# Designing a minibinder for a peptidase U32 C-terminal domain protein

The target is a bacterial protein containing a peptidase family U32 C-terminal domain; the sequence here may represent just one domain.

Target sequence: MAKGVINLKQVGQVTHYYDKISVAVINLSSKLKVGETVKFSHHDDEFTQTVSSMQKDHQVIEKAGKGEEIAIKTDKKVKSGDKVYLVS

The binding site combines strands and loops, and a 72-residue minibinder meets it mainly through the first of two helices.

Starting binder: SEENAGLNPEERIENGKHLLKILVILSFAEMRQAAKKMRKEGSSEEEILATIRGKIDYMLRLMKLVIKDALN

Computed backbone of the complex, before any changes:
Amino acid sequence: MAKGVINLKQVGQVTHYYDKISVAVINLSSKLKVGETVKFSHHDDEFTQTVSSMQKDHQVIEKAGKGEEIAIKTDKKVKSGDKVYLVS
Amino acid sequence: SEENAGLNPEERIENGKHLLKILVILSFAEMRQAAKKMRKEGSSEEEILATIRGKIDYMLRLMKLVIKDALN
């Protein structure tokens, strides 16, 4: 069995990555809250991380929903187009 | 850098300002969360301050890179 093709919900997609500061801009297709764990899928690579903070419109936010574009710091490099899934 | 490719000097400055705002906002949010977590885990005040100082130093290094790229 390949990587777990199990029913993780996609919550967003990376629209831009600021490599110099390790920040991903994500367009959300579902709600996301600080404290949740997400998985970034990058071709054959994937990793999980906790969402320790989120920013929108130069403000720290605790939650965001469908259609919102937010920024988070990532533990590893990602690219535009990478998918974001909710793990817990 | 790729972030500034094809930008004129004024656009490079504006992009740099944008990046600095994002960096500072998320860095301080990270520092608050780290301090909160360490306090729950029983870390001493000295250990927490040392960790925060390290994160500030890292943020300052990234700020310098952003500023350098914006001015070149």

Initially, that helix lies against target residues including Tyr18, Ile21, Val23, Gln55, His58 and Ile72, while the second helix reaches target Lys20. All structures and binding outcomes here are computed predictions, with no experimental measurement behind them. Each step modifies the current lead, the best design so far, and is compared with it.

## Step 1

Two binder substitutions come together: histidine 18 to phenylalanine in the first helix, and leucine 62 to glutamine in the second. His18 hydrogen-bonds to target Tyr18, while Leu62 grazes target Lys20 and Ile21. Might this variant be expected to bind more poorly?

Result: No; it is predicted to bind better and becomes the current lead. Phe18 rests against target Tyr18 and His58. Gln62 hydrogen-bonds to target Ser22, Lys73 and the Ile21 backbone. Either aromatic packing or the new polar bonds could be responsible.

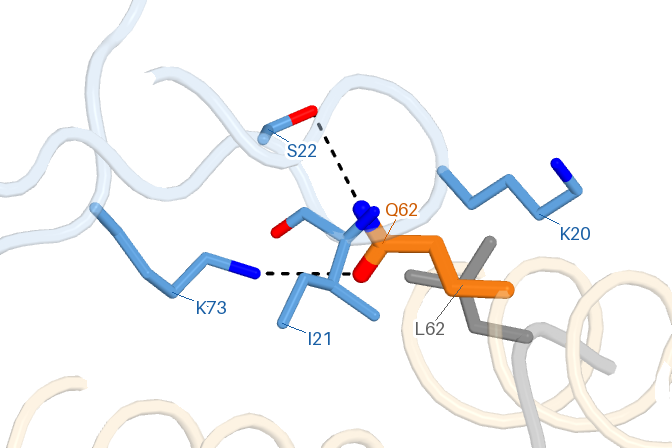
Leucine 62 to glutamine, with the old side chain gray, the new one orange, and target Lys20, Ile21, Ser22 and Lys73 blue. The close-ups each come from a single predicted structure, whose polar contacts are dashed; the discussion ignores those that don't recur across predictions.

## Step 2

In the binder's second helix, Tyr58 only brushes target Ser22 and Lys73. Would changing tyrosine 58 to leucine give a stronger or weaker candidate?

Result: Stronger, the prediction suggests, and the substitution is carried forward. Leu58 has no lasting contact with the target, so contacts do not explain the gain.

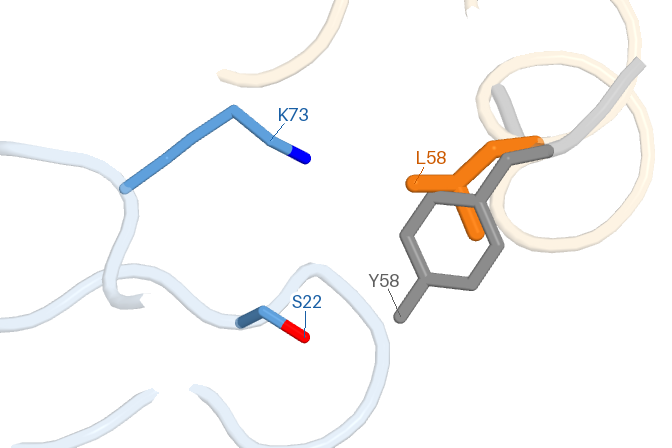
Tyrosine 58 to leucine, with target Ser22 and Lys73.

## Step 3

Binder Glu30, in the first helix, lies against target Lys73. Is glutamate 30 to histidine a substitution we would regret ordering?

Result: Probably; predicted binding worsens. His30 contacts target Ser52 instead. Removing a negative charge near the lysine may be the cost.

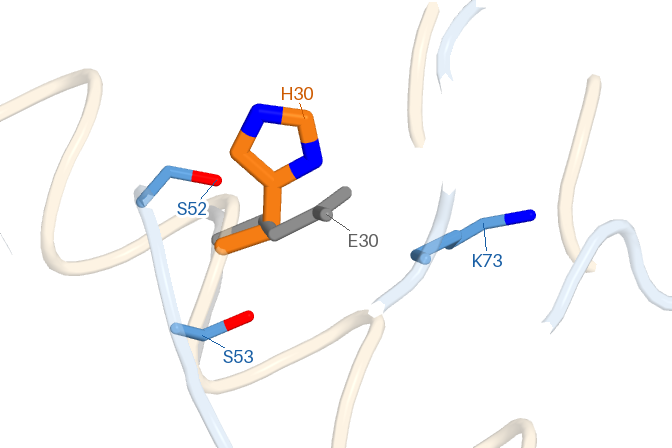
Glutamate 30 to histidine, with target Ser52, Ser53 and Lys73.

## Step 4

This step changes glutamate 3 to tyrosine in the binder's opening loop and aspartate 69 to tyrosine in its second helix. Glu3 touches target Tyr18, and Asp69 forms a salt bridge with target Lys20. Might we expect poorer binding?

Result: Yes, poorer binding is expected. Both tyrosines meet target Lys20, Tyr3 with a hydrogen bond. Neutral rings may suit that lysine less than acids do, though neither substitution is isolated.

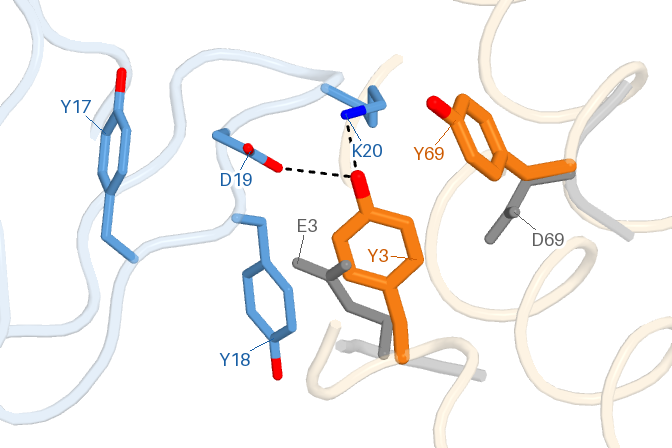
Glutamate 3 and aspartate 69 to tyrosine, with target Tyr18 and Lys20.

## Step 5

Binder Ser27, in the first helix, lightly touches target Lys73. Would serine 27 to tyrosine make a stronger or weaker candidate?

Result: Far weaker, by prediction. Tyr27 still only skims Lys73, while binder Leu26 loses its packing against target Ser53, Met54 and Gln55. The bulky ring probably shifts the helix out of its seat.

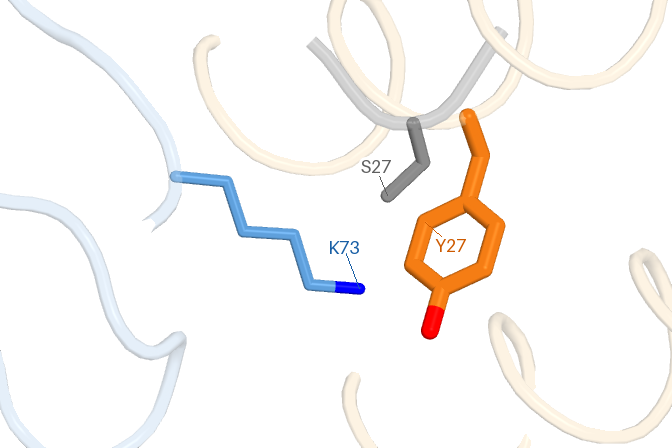
Serine 27 to tyrosine, with target Lys73.

## Step 6

Further along that helix, binder Gln33 grazes target Ser52 and Glu62. Would we regret ordering glutamine 33 to asparagine?

Result: No, predicted binding improves, and this becomes the current lead. Asn33 hydrogen-bonds to the backbone of target Ser52, and the backbone of binder Leu26 gains a hydrogen bond to target Ser53. The shorter side chain apparently places its amide at a better distance.

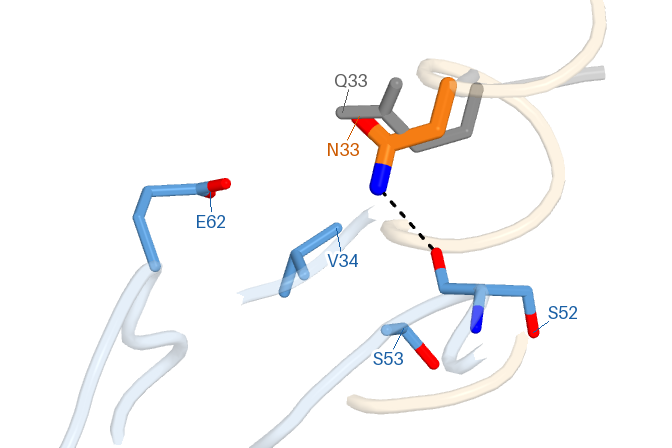
Glutamine 33 to asparagine, with target Ser52, Ser53 and Glu62.

## Step 7

Binder Leu26 nestles among target Val23, Ser53, Met54, Gln55, Ala71, Ile72 and Lys73. Might leucine 26 to lysine be expected to impair binding?

Result: Yes, much poorer binding is expected, and the binder can no longer be placed reliably on the target. Burying a charge in this partly hydrophobic pocket is probably too costly.

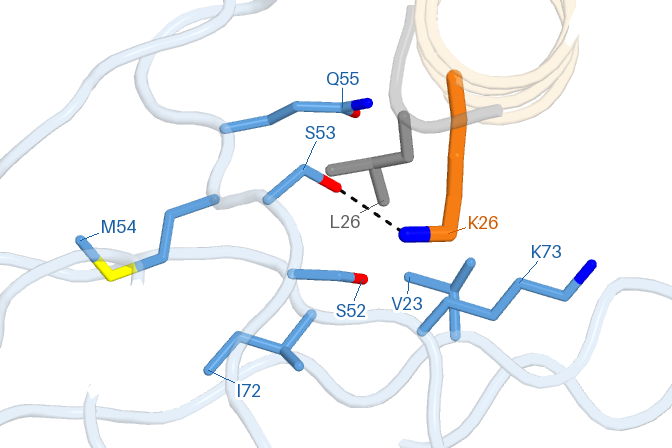
Leucine 26 to lysine, with target Val23, Met54, Ile72 and Lys73.

## Step 8

Binder Leu26 fills that pocket with a compact, branched side chain. Would leucine 26 to tryptophan give a stronger or weaker candidate?

Result: Far weaker, as modelled. Trp26 misses target Val23 and Ala71, and binder Gln62 loses its hydrogen bonds to target Ser22 and Lys73. Although hydrophobic, the ring seems too large to seat properly.

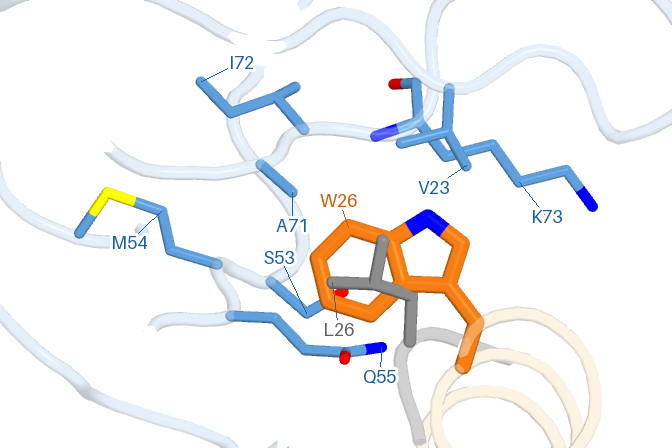
Leucine 26 to tryptophan, with target Val23, Met54, Ala71 and Ile72.

## Step 9

In the current lead, loop residue Glu3 forms a salt bridge with target Lys20. Is glutamate 3 to phenylalanine an order we would regret?

Result: Not really; predicted binding is about the same, and the current lead stays. Phe3 leans on target Tyr18, perhaps offsetting the lost bridge, or perhaps neither contact matters much.

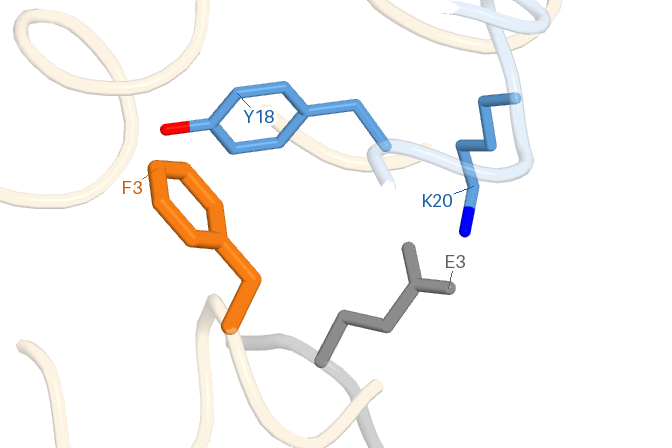
Glutamate 3 to phenylalanine, with target Tyr18 and Lys20.

## Step 10

Binder Ser27 has only glancing contact with target Lys73. Might serine 27 to aspartate be expected to weaken binding?

Result: No; predicted binding is similar, and Ser27 stays. Asp27 forms a salt bridge with Lys73, but binder Gln62 loses its hydrogen bond to the target's Ile21 backbone. Gain and loss may cancel.

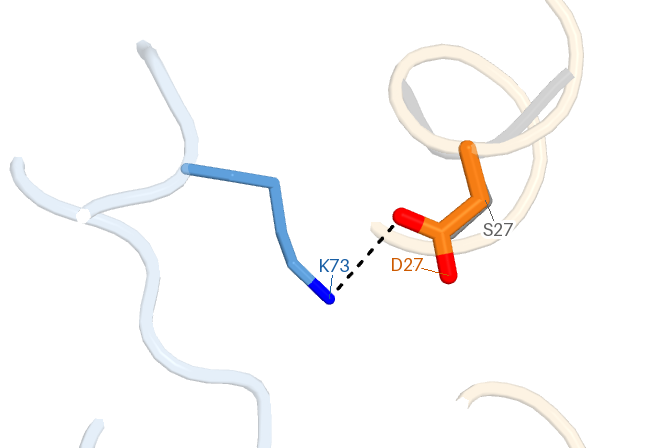
Serine 27 to aspartate, with target Lys73.

## Step 11

Binder Leu26 touches both nonpolar target residues, such as Val23 and Ile72, and polar ones, such as Ser53 and Gln55. Would leucine 26 to glutamate make a stronger or weaker candidate?

Result: Far weaker, the prediction says. Glu26 hydrogen-bonds to target Ser53 and Gln55 but gives up Val23, Met54, Ala71 and Ile72. Polar bonds apparently cannot replace the hydrophobic fit.

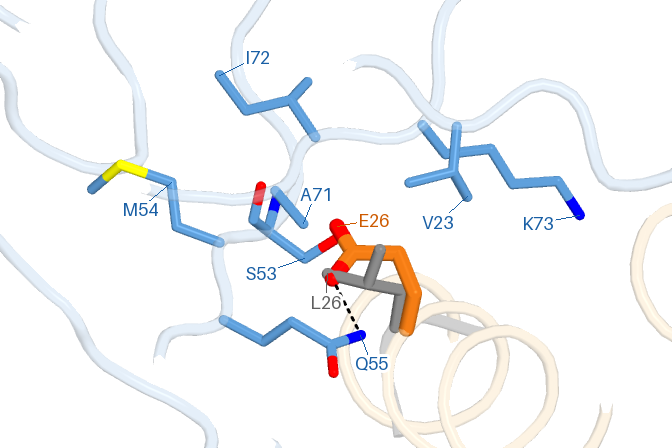
Leucine 26 to glutamate, with target Val23, Ser53, Gln55 and Ile72.

## Step 12

Binder Glu3 pairs with the positive charge of target Lys20. Would we regret ordering glutamate 3 to arginine?

Result: Not really; computed binding hardly changes, and Glu3 stays. Arg3 makes no persistent target contact, which suggests that the salt bridge contributes little.

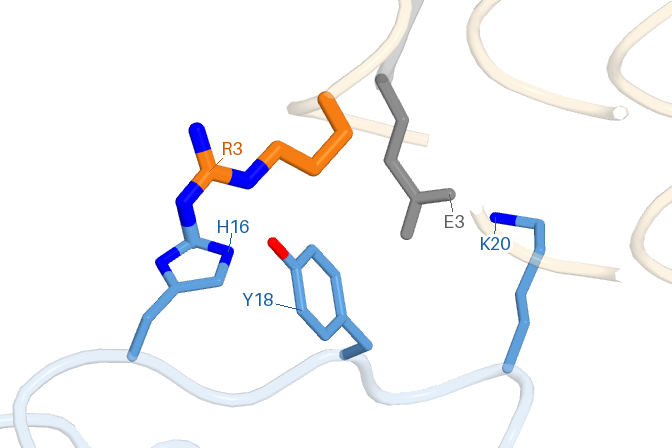
Glutamate 3 to arginine, with target His16, Tyr18 and Lys20.

## Step 13

Near the end of the second helix, binder Asp69 rests against target Lys20. Might the aspartate 69 to glutamine variant bind more poorly?

Result: No; similar binding is expected, and the current lead stands. Gln69 scarcely reaches Lys20, so this contact seems dispensable on its own.

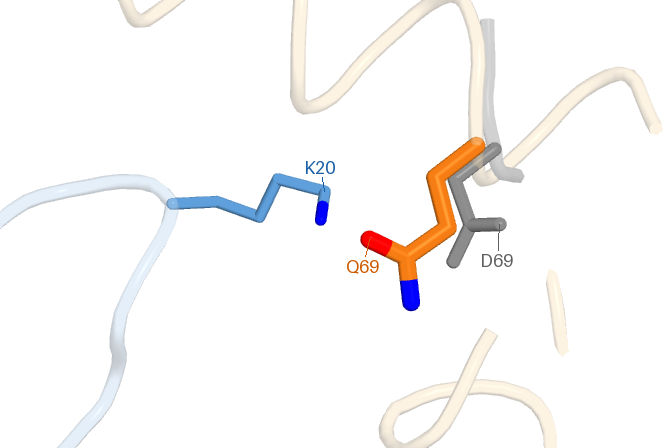
Aspartate 69 to glutamine, with target Lys20.

## Step 14

The binder now takes serine 27 to alanine and asparagine 33 to glutamine. Ser27 brushes target Lys73, and Asn33 hydrogen-bonds to the target's Ser52 backbone. Is this a stronger or weaker candidate?

Result: Weaker, by prediction. Ala27 has no stable target contact, Gln33 loses the backbone bond, and binder Leu26 loses its hydrogen bond to target Ser53 and its contact with Ala71 and Lys73. Reversing step 6 plausibly explains this, though alanine may contribute.

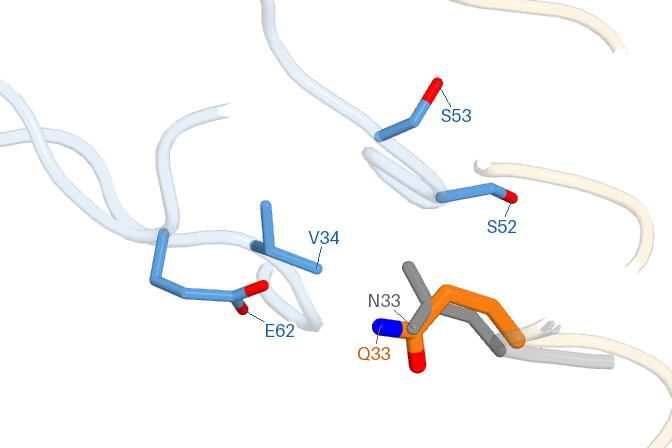
Asparagine 33 to glutamine, with target Ser52, Ser53 and Glu62.

## Step 15

Changing binder glutamate 3 to glutamine keeps the shape but removes the charge that pairs with target Lys20. Would we regret that order?

Result: Not really; predicted binding is essentially unchanged, and Glu3 remains. Gln3 merely grazes Lys20, again suggesting a tolerant position.

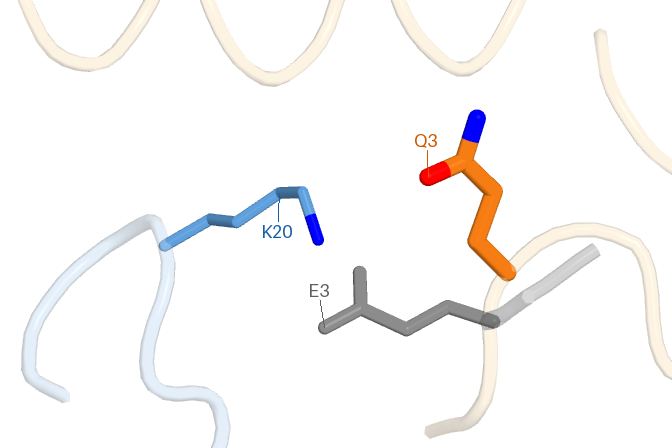
Glutamate 3 to glutamine, with target Lys20.

## Step 16

The binder's first helix takes alanine 29 to glutamate and asparagine 33 to lysine. Ala29 touches target Val60, and Asn33 bonds to the target's Ser52 backbone. Might poorer binding be expected?

Result: Yes, far poorer binding is predicted. Lys33 keeps the backbone bond and adds a salt bridge with target Glu62, but Glu29 brings its own negative charge near that acid. Binder Leu26 also loses its hydrogen bond to target Ser53. Repulsion and crowding may outweigh the new bridge.

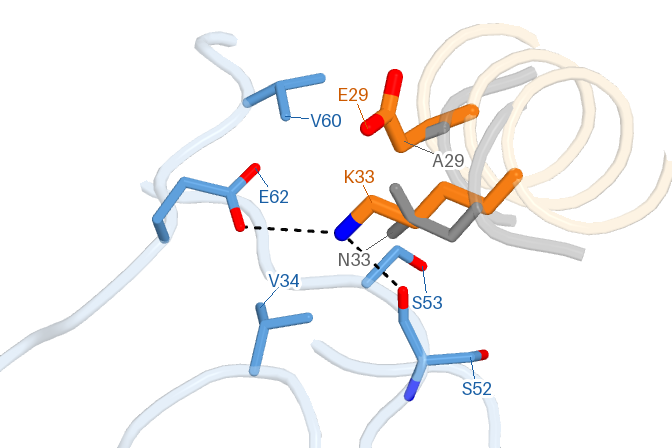
Alanine 29 to glutamate and asparagine 33 to lysine, with target Ser52, Val60 and Glu62.

## Step 17

Binder Ala29 sets its methyl group against target Val60. Would alanine 29 to glutamate alone give a stronger or weaker candidate?

Result: Weaker, as computed. Glu29 contacts target Ser53 and Val60, where a long, charged side chain probably fits poorly. The milder loss suggests that Lys33 adds to the harm in step 16.

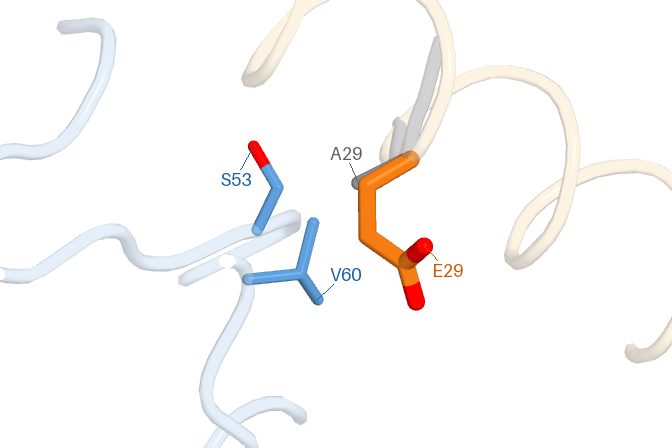
Alanine 29 to glutamate, with target Ser53 and Val60.

## Step 18

This step changes phenylalanine 18 to serine and leucine 23 to valine in the binder's first helix. Phe18 meets target Tyr18 and His58, and Leu23 meets target Ile21. Is this a pair we would regret ordering?

Result: Probably; predicted binding gets worse. Ser18 only skims target His58. Val23 still touches target Ile21, but binder Ile22 no longer does. Lost aromatic packing is a plausible cause, although the substitutions cannot be separated.

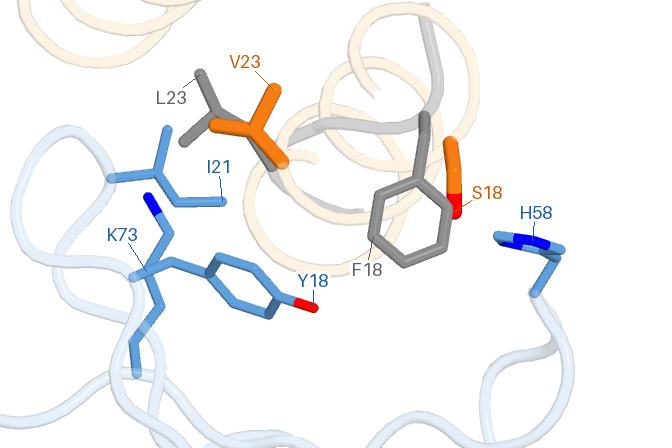
Leucine 23 to valine and phenylalanine 18 to serine, with target Tyr18, Ile21 and His58.

## Step 19

The binder takes isoleucine 25 to tyrosine in its first helix and leucine 65 to glutamate in its second. Ile25 lies against target Gln55 and His58, while Leu65 grazes target Lys20. Might this variant bind more poorly?

Result: Yes, poorer binding is expected. Both new residues keep the same target partners, so the contacts neither explain the loss nor single out a substitution.

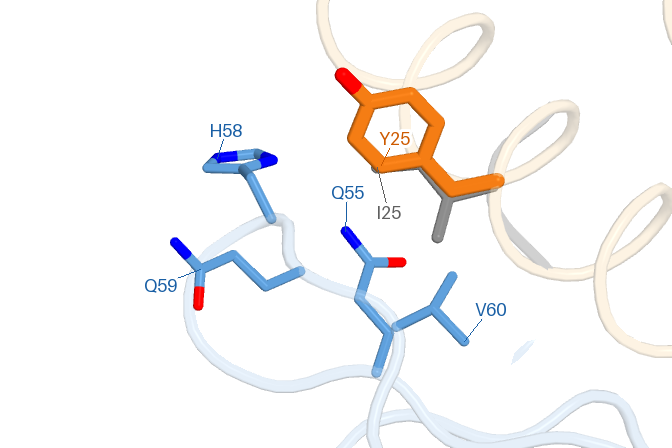
Isoleucine 25 to tyrosine, with target Gln55 and His58.

## What this target wants from a binder

The best design is the lead from step 6, predicted to bind far better than the start, with a confidently modelled interface. It carries histidine 18 to phenylalanine, glutamine 33 to asparagine, tyrosine 58 to leucine and leucine 62 to glutamine.

Final binder: SEENAGLNPEERIENGKFLLKILVILSFAEMRNAAKKMRKEGSSEEEILATIRGKIDLMLRQMKLVIKDALN

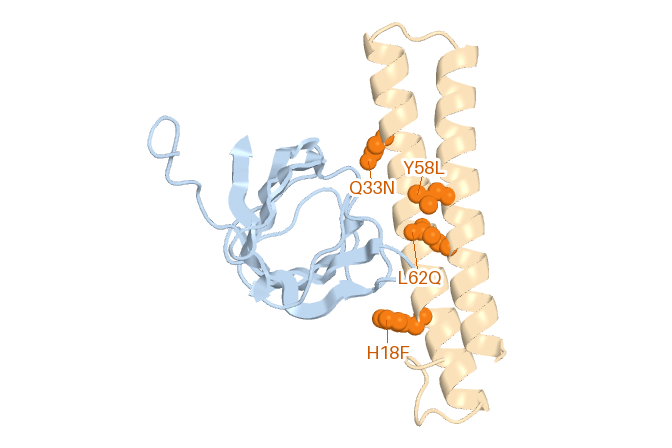
The final complex, with the target pale blue, the binder pale orange, and side chains that differ from the start as orange spheres.

The predictions favor a compact hydrophobic anchor, binder Leu26, in the pocket by target Val23, Met54 and Ile72. Along the same helix, binder Phe18, Leu19, Ile22, Leu23 and Ile25 present a nonpolar face to target Tyr18, Ile21, Gln55 and His58, while little Ala29 meets target Val60.

Around that core, they favor amides of suitable reach: binder Asn33 for the target's Ser52 backbone, and Gln62 for target Ile21, Ser22 and Lys73, although Gln62's benefit is seen only together with Phe18. Leucine is preferred to tyrosine at binder position 58. Binder positions 3 and 69 tolerate the single substitutions tried, but fare worse with tyrosine at both.

The predictions argue against a charge or a large ring at binder position 26, tyrosine at 27, glutamate at 29 and histidine at 30. An added hydrogen bond or salt bridge appears to be a poor trade whenever it unsettles the leucine anchor.